The target is a HicB family antitoxin from a type II toxin-antitoxin system of Bacillota, or possibly one domain of it. Its site combines a helical face of hydrophobic and acidic side chains with a neighboring strand and acidic loop.

Target sequence: MKDNYTYPVIFDYSEPPYTQILFPDFGFRRTEAAHDEDPVMMAQEWLALTIGAYEDEGIQLPAPGTDIHLNQDQKLVFINIWMPYHRSKEKVIYTKKTLTIPQWLDILAKESNINFSETLTEALKEKLHIKS

Starting binder, a 120-residue nanobody: QVQLQESGGGLVQPGGSLRLSCTASESIRRIQRMGWYRQISGKERELVARIRTRSDSTDYSDSVKGRFTITRDNTKNTVYLQMNSLKRGDTAVYYCNAYALIRLDFGDIWGQGTQVTVSS

Folding the sequences together gives this model.
Amino acid sequence: MKDNYTYPVIFDYSEPPYTQILFPDFGFRRTEAAHDEDPVMMAQEWLALTIGAYEDEGIQLPAPGTDIHLNQDQKLVFINIWMPYHRSKEKVIYTKKTLTIPQWLDILAKESNINFSETLTEALKEKLHIKS
Amino acid sequence: QVQLQESGGGLVQPGGSLRLSCTASESIRRIQRMGWYRQISGKERELVARIRTRSDSTDYSDSVKGRFTITRDNTKNTVYLQMNSLKRGDTAVYYCNAYALIRLDFGDIWGQGTQVTVSS
Repeated sequence: MKDNYTYPVIFDYSEPPYTQILFPDFGFRRTEAAHDEDPVMMAQEWLALTIGAYEDEGIQLPAPGTDIHLNQDQKLVFINIWMPYHRSKEKVIYTKKTLTIPQWLDILAKESNINFSETLTEALKEKLHIKS
Repeated sequence: QVQLQESGGGLVQPGGSLRLSCTASESIRRIQRMGWYRQISGKERELVARIRTRSDSTDYSDSVKGRFTITRDNTKNTVYLQMNSLKRGDTAVYYCNAYALIRLDFGDIWGQGTQVTVSS
């Protein structure tokens, strides 16, 4: 199981306002990006989901191809996937943090039965402007 | 077993609002996007709104932009369609859709559909 993958991907502009995104090493399966979507991010999303499925099934991923024919309105883009990030979004992985807080606050929080991990997580999401 | 659980349809007057919800079974893995399509009587099923599960990027048909809003609750595999300023032309059967990997191939999974009727 590798952490880094790079695949050639075809961006096809023949059907505006959508960019069609084709994956030669995966049977020319496709996804698309709407006019206000980043085609690179959409390609990364598709590849991450597909790589994850191959990993779950224990199936060897195809090697990146080298002789890719492009039609008019097509461009070749190499897309890198860092799988640890994408795997973490499928299964929540918790990490430990050692922190210090004022003792008076620790005493009050414990008396109120406050969950420190939950409170910290909610505060971080708010600070980062993450809604979920 | 039901793979997509839909709710929220019904009868409403023009200018009114409805909220549809759809929850995907946890047995559906690696959902790329979820959304709503509708079938107006005598027409082909058409996209209404969809949202990508990783980026939360949304796509709306022109006929609903500014009136409908799709949102997602990633903790529950649930999408919501808030339908405001409803018009008689919005009368249709609304189908939840999930586009997901079935083993190694992406495919569509469809809900049973829910009727939305806009009438005075």

All complexes here are computer models, and all binding outcomes are predictions drawn from them, not measurements. Numbering runs sequentially along each chain, without an antibody scheme. Each round makes substitutions in the best binder so far, called the reference.

## Round 1: Arg30 and Leu104

The binder receives Arg30→His and Leu104→Gly. Its Arg30, in CDR1, lies against the target helix and forms salt bridges with target Asp56 and Glu90. Its Leu104, in CDR3, rests on target Ala53, Tyr54 and Ile59.

Once both are in the sequence, predicted affinity is lower. Histidine only grazes target Glu90, and glycine hardly reaches Tyr54. Lost charge pairing and lost hydrophobic contact are both plausible causes, and the starting design remains the reference.

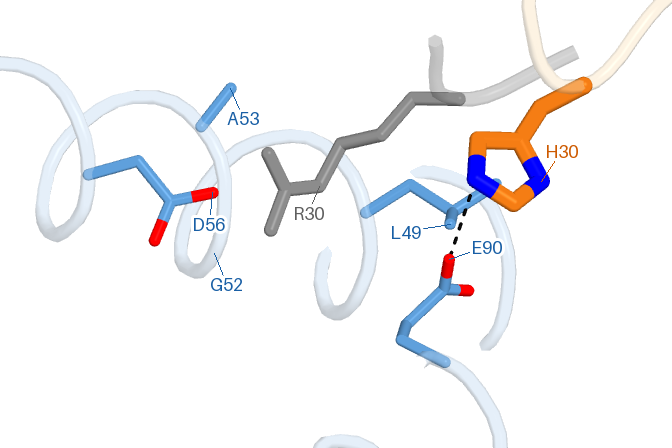
Arg30→His, with the old side chain gray, the new one orange, and target Leu49, Gly52, Ala53, Asp56 and Glu90 blue. Each close-up shows one of several predicted models, with close polar atoms joined by dashes; the description keeps to bonds found in a majority of the models.

## Round 2: Leu104

Leu104→Met changes only the binder residue that covers target Ala53, Tyr54 and Ile59.

The prediction flags a possible affinity loss, so leucine stays. Methionine keeps those partners and adds target Glu57, but binder Arg103 loses its salt bridge to that glutamate. The longer, more flexible chain may disturb its neighbor's pairing.

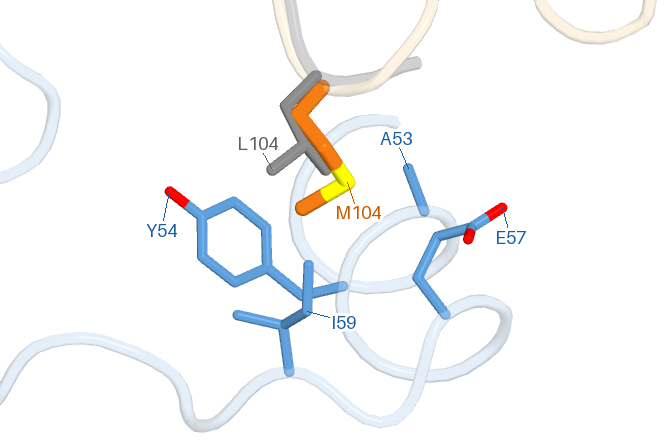
Leu104→Met beside target Ala53, Tyr54, Glu57 and Ile59.

## Round 3: Leu101

Leu101→Tyr replaces a CDR3 side chain that leans on target Leu49.

With tyrosine, the modeled binder may well bind more avidly, and it becomes the reference. Tyr101 keeps the Leu49 contact and hydrogen bonds to both the side chain and backbone of target Thr50. The pose shifts: binder Arg33 and Arg52 gain salt bridges to target Glu32, while binder Arg29 loses its bridge to target Asp56. The benefit probably comes from adding a polar anchor without giving up packing, perhaps helped by the new pose.

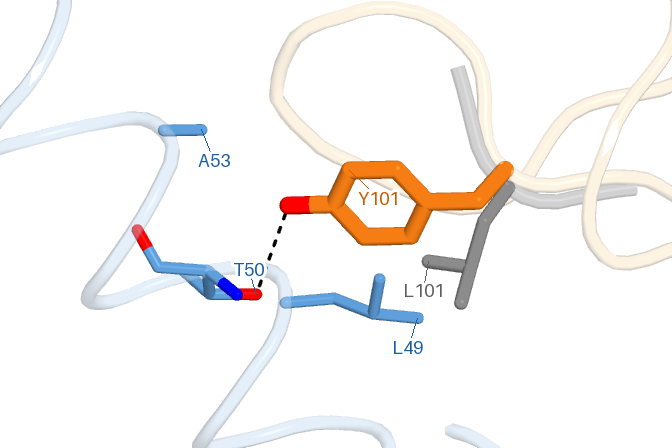
Leu101→Tyr near target Leu49, Thr50 and Ala53, with the old binder overlaid on the new pose.

## Round 4: Arg54

Arg54→His alters a CDR2 residue that forms a salt bridge with target Glu45.

The variant's computed affinity sinks far below the reference, and it is dropped. Histidine touches target Glu45, Leu49 and Glu90 and hydrogen bonds to Glu90, but the salt bridge is gone. A short, mostly neutral ring seems a poor replacement for a positive charge here, even with more neighbors.

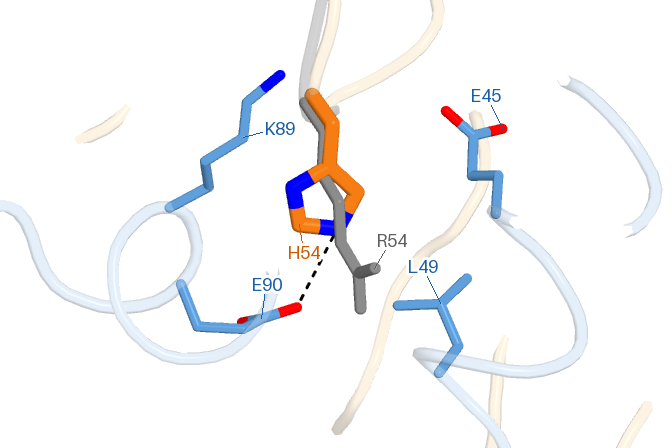
Arg54→His near target Glu45, Leu49, Lys89 and Glu90, with the old binder overlaid on the new pose.

## Round 5: Phe106

Phe106→Ile swaps out the CDR3 ring lying against target Trp46 and Leu49.

Once isoleucine is in, affinity is expected to be much lower, so the reference stands. The new side chain only brushes target Arg30, Thr31 and Trp46, and the pose moves. Hydrophobicity alone appears insufficient without the ring's reach and flat face.

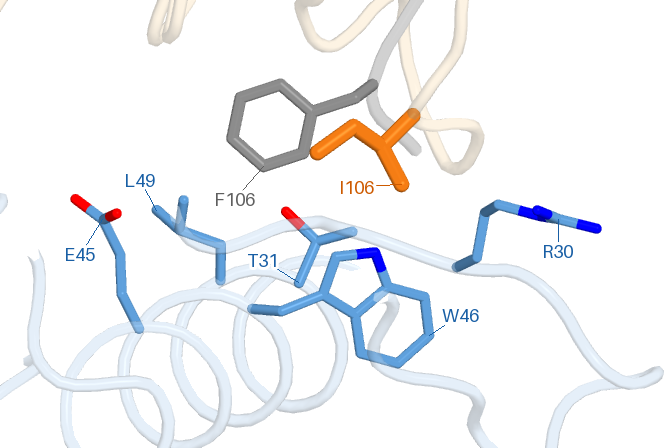
Phe106→Ile among target Arg30, Thr31, Glu45, Trp46 and Leu49.

## Round 6: Arg30 and Leu104

Arg30→Ile comes with Leu104→Ile. Binder Arg30 now contacts target Leu49 and pairs with Glu90, while binder Leu104 covers its usual patch and makes a backbone hydrogen bond to target Arg29.

The model flags a possible loss of affinity, and neither is kept. Ile30 retains target Leu49 but cannot form the salt bridge. Ile104 retains the backbone bond and target Ala53 but loses Tyr54 and Ile59, suggesting that branching nearer the backbone fits less well. Either change could be responsible.

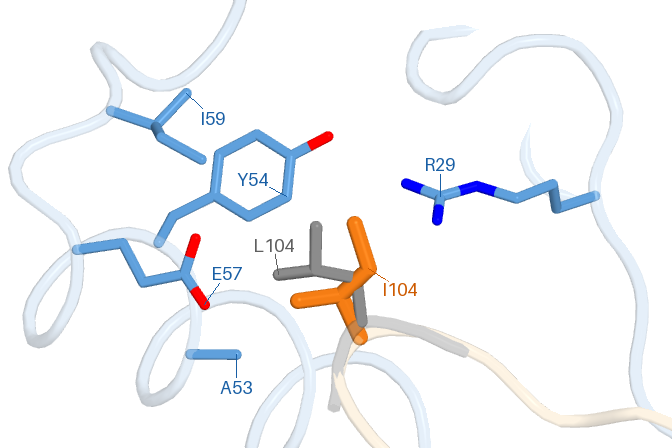
Leu104→Ile beside target Arg29, Ala53, Tyr54, Glu57 and Ile59.

## Round 7: Phe106

Phe106→Tyr adds a hydroxyl to the binder ring that sits on target Trp46 and Leu49.

With this substitution, the binder is predicted to bind more avidly, and Tyr106 joins Tyr101 in the reference. The ring stays on target Trp46 and trades its Leu49 contact for a hydrogen bond to Glu45. Keeping aromatic packing while reaching a nearby carboxylate is the likely advantage.

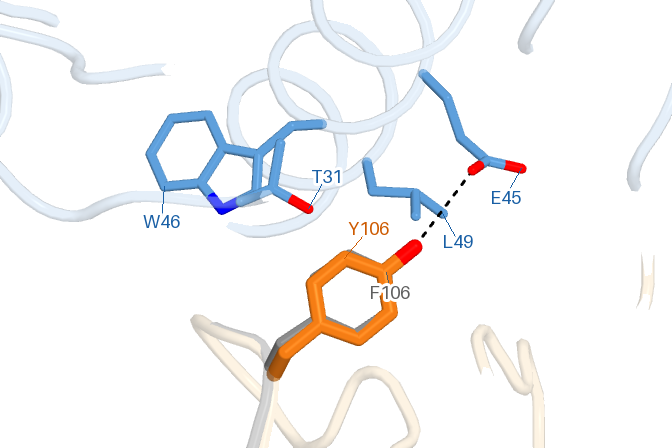
Phe106→Tyr with target Thr31, Glu45, Trp46 and Leu49.

## Round 8: Asp59

Asp59→Asn neutralizes a CDR2 residue that touches and hydrogen bonds to target Tyr18.

This variant's predicted affinity falls far below the reference, so aspartate stays. Asparagine scarcely meets Tyr18, and binder Asp56 and Ser57 lose their backbone bonds to target Asp36. The carboxylate, a stronger hydrogen bond acceptor than the amide, may help seat the whole loop.

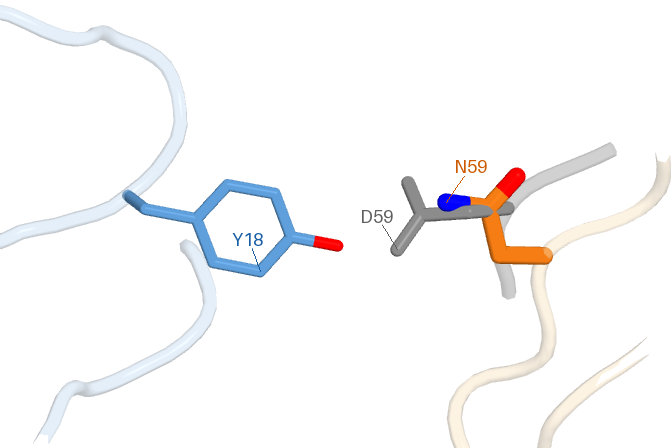
Asp59→Asn next to target Tyr18.

## Round 9: Arg30 and Ser55

The substitutions are Arg30→Gln and Ser55→Ile. In this reference, binder Arg30 pairs with target Glu45, touches Leu49 and sits near the like-charged Lys89. Binder Ser55 hydrogen bonds to target Asp36 and Glu37.

Once both are present, modeled affinity is much lower, and the pair is discarded. Glutamine turns the salt bridge into a hydrogen bond, while isoleucine lies against the two loop acids without bonding to them. Covering carboxylates with hydrocarbon is probably costly, though its share of the loss is not isolated.

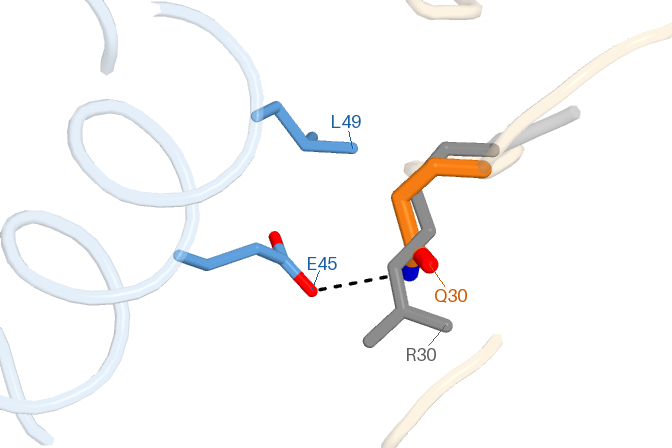
Arg30→Gln beside target Glu45 and Leu49.

## Round 10: Leu104 and Asp105

Leu104→Pro and Asp105→Thr change adjacent CDR3 residues. The leucine covers target Ala53, Tyr54 and Ile59 and bonds through its backbone to target Arg29. The aspartate touches that arginine and hydrogen bonds to target Trp46.

The prediction flags a large affinity loss, leaving the reference unchanged. Threonine preserves the aspartate's contacts, but proline exchanges all of leucine's for a backbone bond to target Thr50. That makes proline the likelier culprit, although threonine also removes a charge.

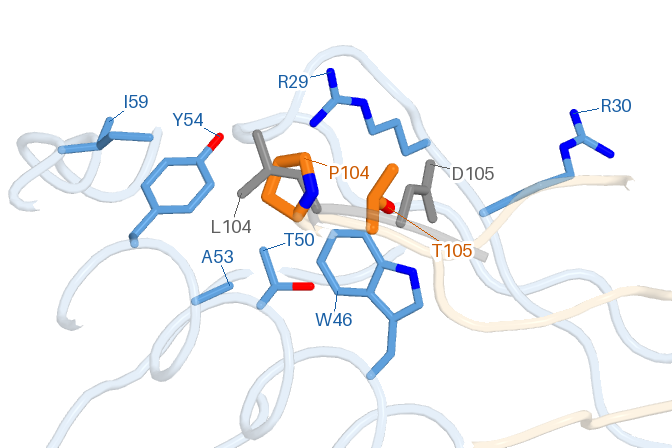
Leu104→Pro and Asp105→Thr with target Arg29, Arg30, Trp46, Thr50, Ala53, Tyr54 and Ile59.

## Round 11: Ser57 and Tyr106

Ser57→Lys is paired with Tyr106→Phe. The binder's serine hydrogen bonds to target His35 and Asp36, and its tyrosine engages target Glu45 and Trp46.

With these two, the modeled binder may well bind far less avidly, and neither carries forward. Lysine gains a salt bridge to target Asp36 but loses the serine's hydrogen bonds. Phenylalanine regains target Leu49 and gives up the Glu45 bond. Undoing round 7 probably explains part of the drop, and lysine's bulk may add to it.

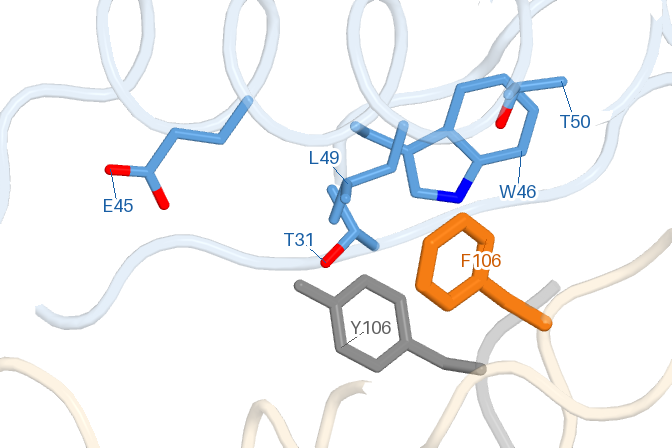
Tyr106→Phe among target Thr31, Glu45, Trp46, Leu49 and Thr50.

## Round 12: Tyr106

Tyr106→Asp puts a carboxylate where the binder's ring meets target Trp46 and bonds to Glu45.

The variant's expected affinity drops far below the reference, so tyrosine remains. Aspartate forms a salt bridge with target Arg29 and a hydrogen bond with Trp46, but the pose shifts and the ring packing disappears. As in round 5, the aromatic surface seems hard to replace.

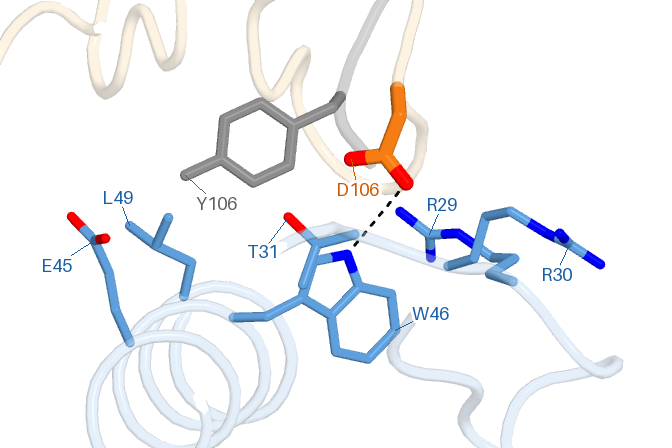
Tyr106→Asp with target Arg29, Arg30, Thr31, Glu45, Trp46 and Leu49.

## Round 13: Gln32 and Tyr101

Gln32→Phe accompanies Tyr101→Met. Binder Gln32 hydrogen bonds to target Thr31 and touches Met42, while binder Tyr101 rests on target Leu49 and bonds to Thr50.

Once these are in the sequence, computed affinity is much lower, and both are rejected. In a shifted pose, phenylalanine meets target Trp46 and Leu49, and methionine meets Thr50 and Ala53. The new packing apparently cannot repay the lost hydrogen bonds, though the two effects are not separated.

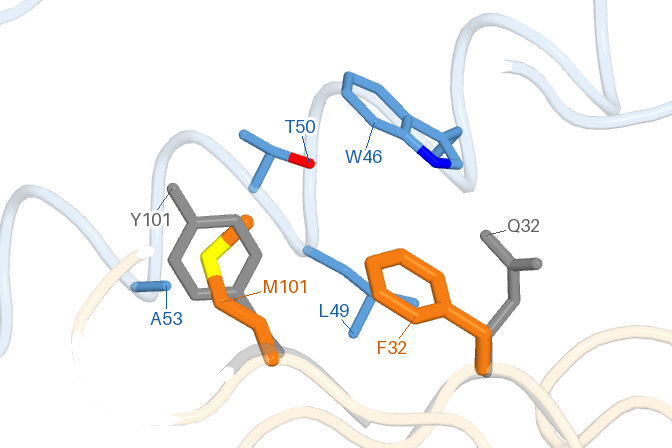
Tyr101→Met and Gln32→Phe near target Trp46, Leu49, Thr50 and Ala53, with the old binder overlaid on the new pose.

## Round 14: Arg29 and Ser57

The binder takes Arg29→Leu and Ser57→Pro. Its Arg29 pairs with target Glu90, and its Ser57 bonds to target His35 and Asp36, the latter also through its backbone.

The model flags a large loss of affinity, and the reference holds. Leucine makes only glancing contact with Glu90, and proline sits against His35 and Asp36 without hydrogen bonds. Proline's lack of a hydroxyl and backbone NH could explain the result, as could the missing salt bridge.

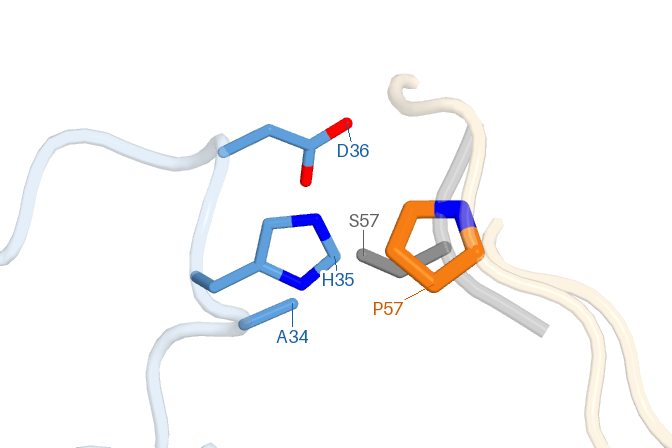
Ser57→Pro beside target Ala34, His35 and Asp36.

## Round 15: Arg33 and Thr53

Arg33→Lys arrives with Thr53→Ser. Binder Arg33 forms a salt bridge with target Glu32, while binder Thr53 has no consistent contact with the target.

The variant's predicted affinity rises above the reference, and both substitutions are kept. Lysine preserves the bridge, and serine likewise has no stable partner. Binder Arg52 gains packing against target Glu32 and binder Asp105 gains a salt bridge to target Arg29, while binder Arg30 loses its bridge to target Glu45. These contacts do not clearly explain the gain, and neither substitution can be credited alone.

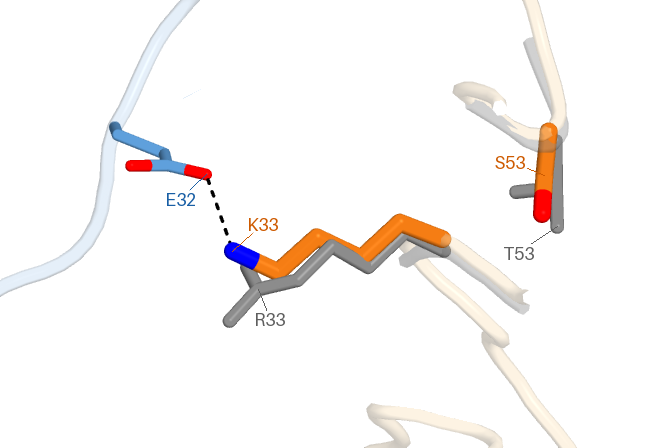
Arg33→Lys and Thr53→Ser with target Glu32.

## Round 16: Arg103 and Tyr106

Arg103→Ile is combined with Tyr106→Gln. Binder Arg103 pairs with target Glu57, and binder Tyr106 rests on target Trp46, without the Glu45 bond in this reference.

With both, the binder is expected to bind far less avidly, so they are set aside. Isoleucine touches Glu57 without charge pairing, glutamine contacts target Arg29 and hydrogen bonds to Trp46, and the pose shifts. Losing the ring, the salt bridge or both is the likely cause.

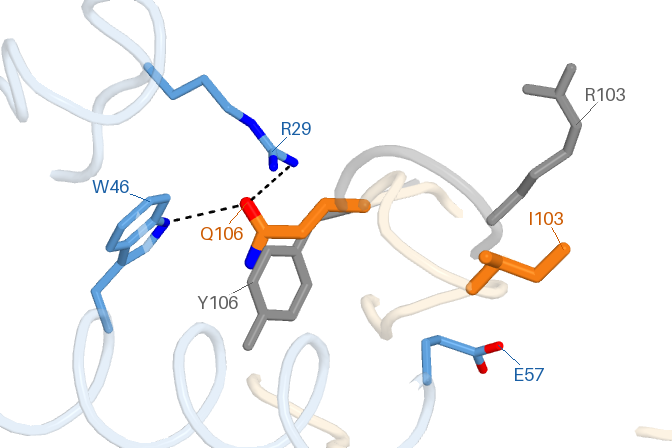
Tyr106→Gln and Arg103→Ile near target Arg29, Trp46 and Glu57, with the old binder overlaid on the new pose.

## What the predictions favor

The best design is the one from round 15, carrying Arg33→Lys, Thr53→Ser, Leu101→Tyr and Phe106→Tyr. It is predicted to bind far better than the start, with a confidently modeled interface.

Final sequence: QVQLQESGGGLVQPGGSLRLSCTASESIRRIQKMGWYRQISGKERELVARIRSRSDSTDYSDSVKGRFTITRDNTKNTVYLQMNSLKRGDTAVYYCNAYAYIRLDYGDIWGQGTQVTVSS

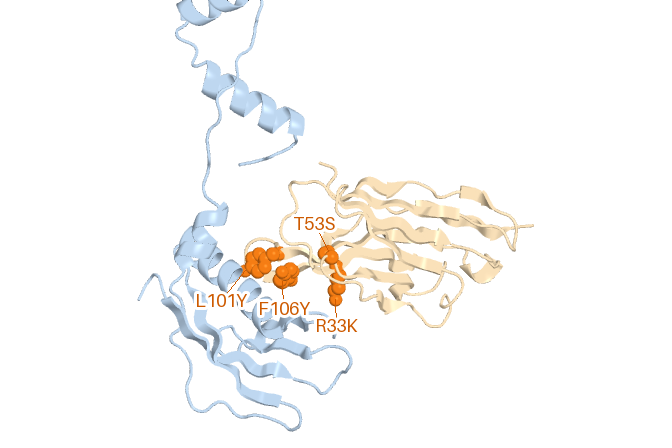
The final complex, with the target pale blue, the binder pale orange and side chains that differ from the start as orange spheres.

In CDR3, the predictions favor tyrosine at 101 to bond with target Thr50, an aromatic ring at 106 (preferably tyrosine) against target Trp46, and leucine at 104 over target Ala53, Tyr54 and Ile59.

Around these, they favor positive charges facing the target's acids: binder Arg54 to Glu45, Arg29 and Arg30 to Glu90, Lys33 and Arg52 to Glu32, and Arg103 to Glu57. Only Arg54 is tested by a lone substitution. They also favor binder Asp59 against target Tyr18 and, on the evidence of paired substitutions, Gln32 against target Thr31 and small hydrogen bonding serines at 55 and 57 along the target's His35 to Glu37 loop.

The models argue against removing the ring at binder position 106, reshaping Leu104, neutralizing Arg54 or Asp59, placing proline where the backbone bonds to the target, and trading polar anchors for hydrophobic bulk.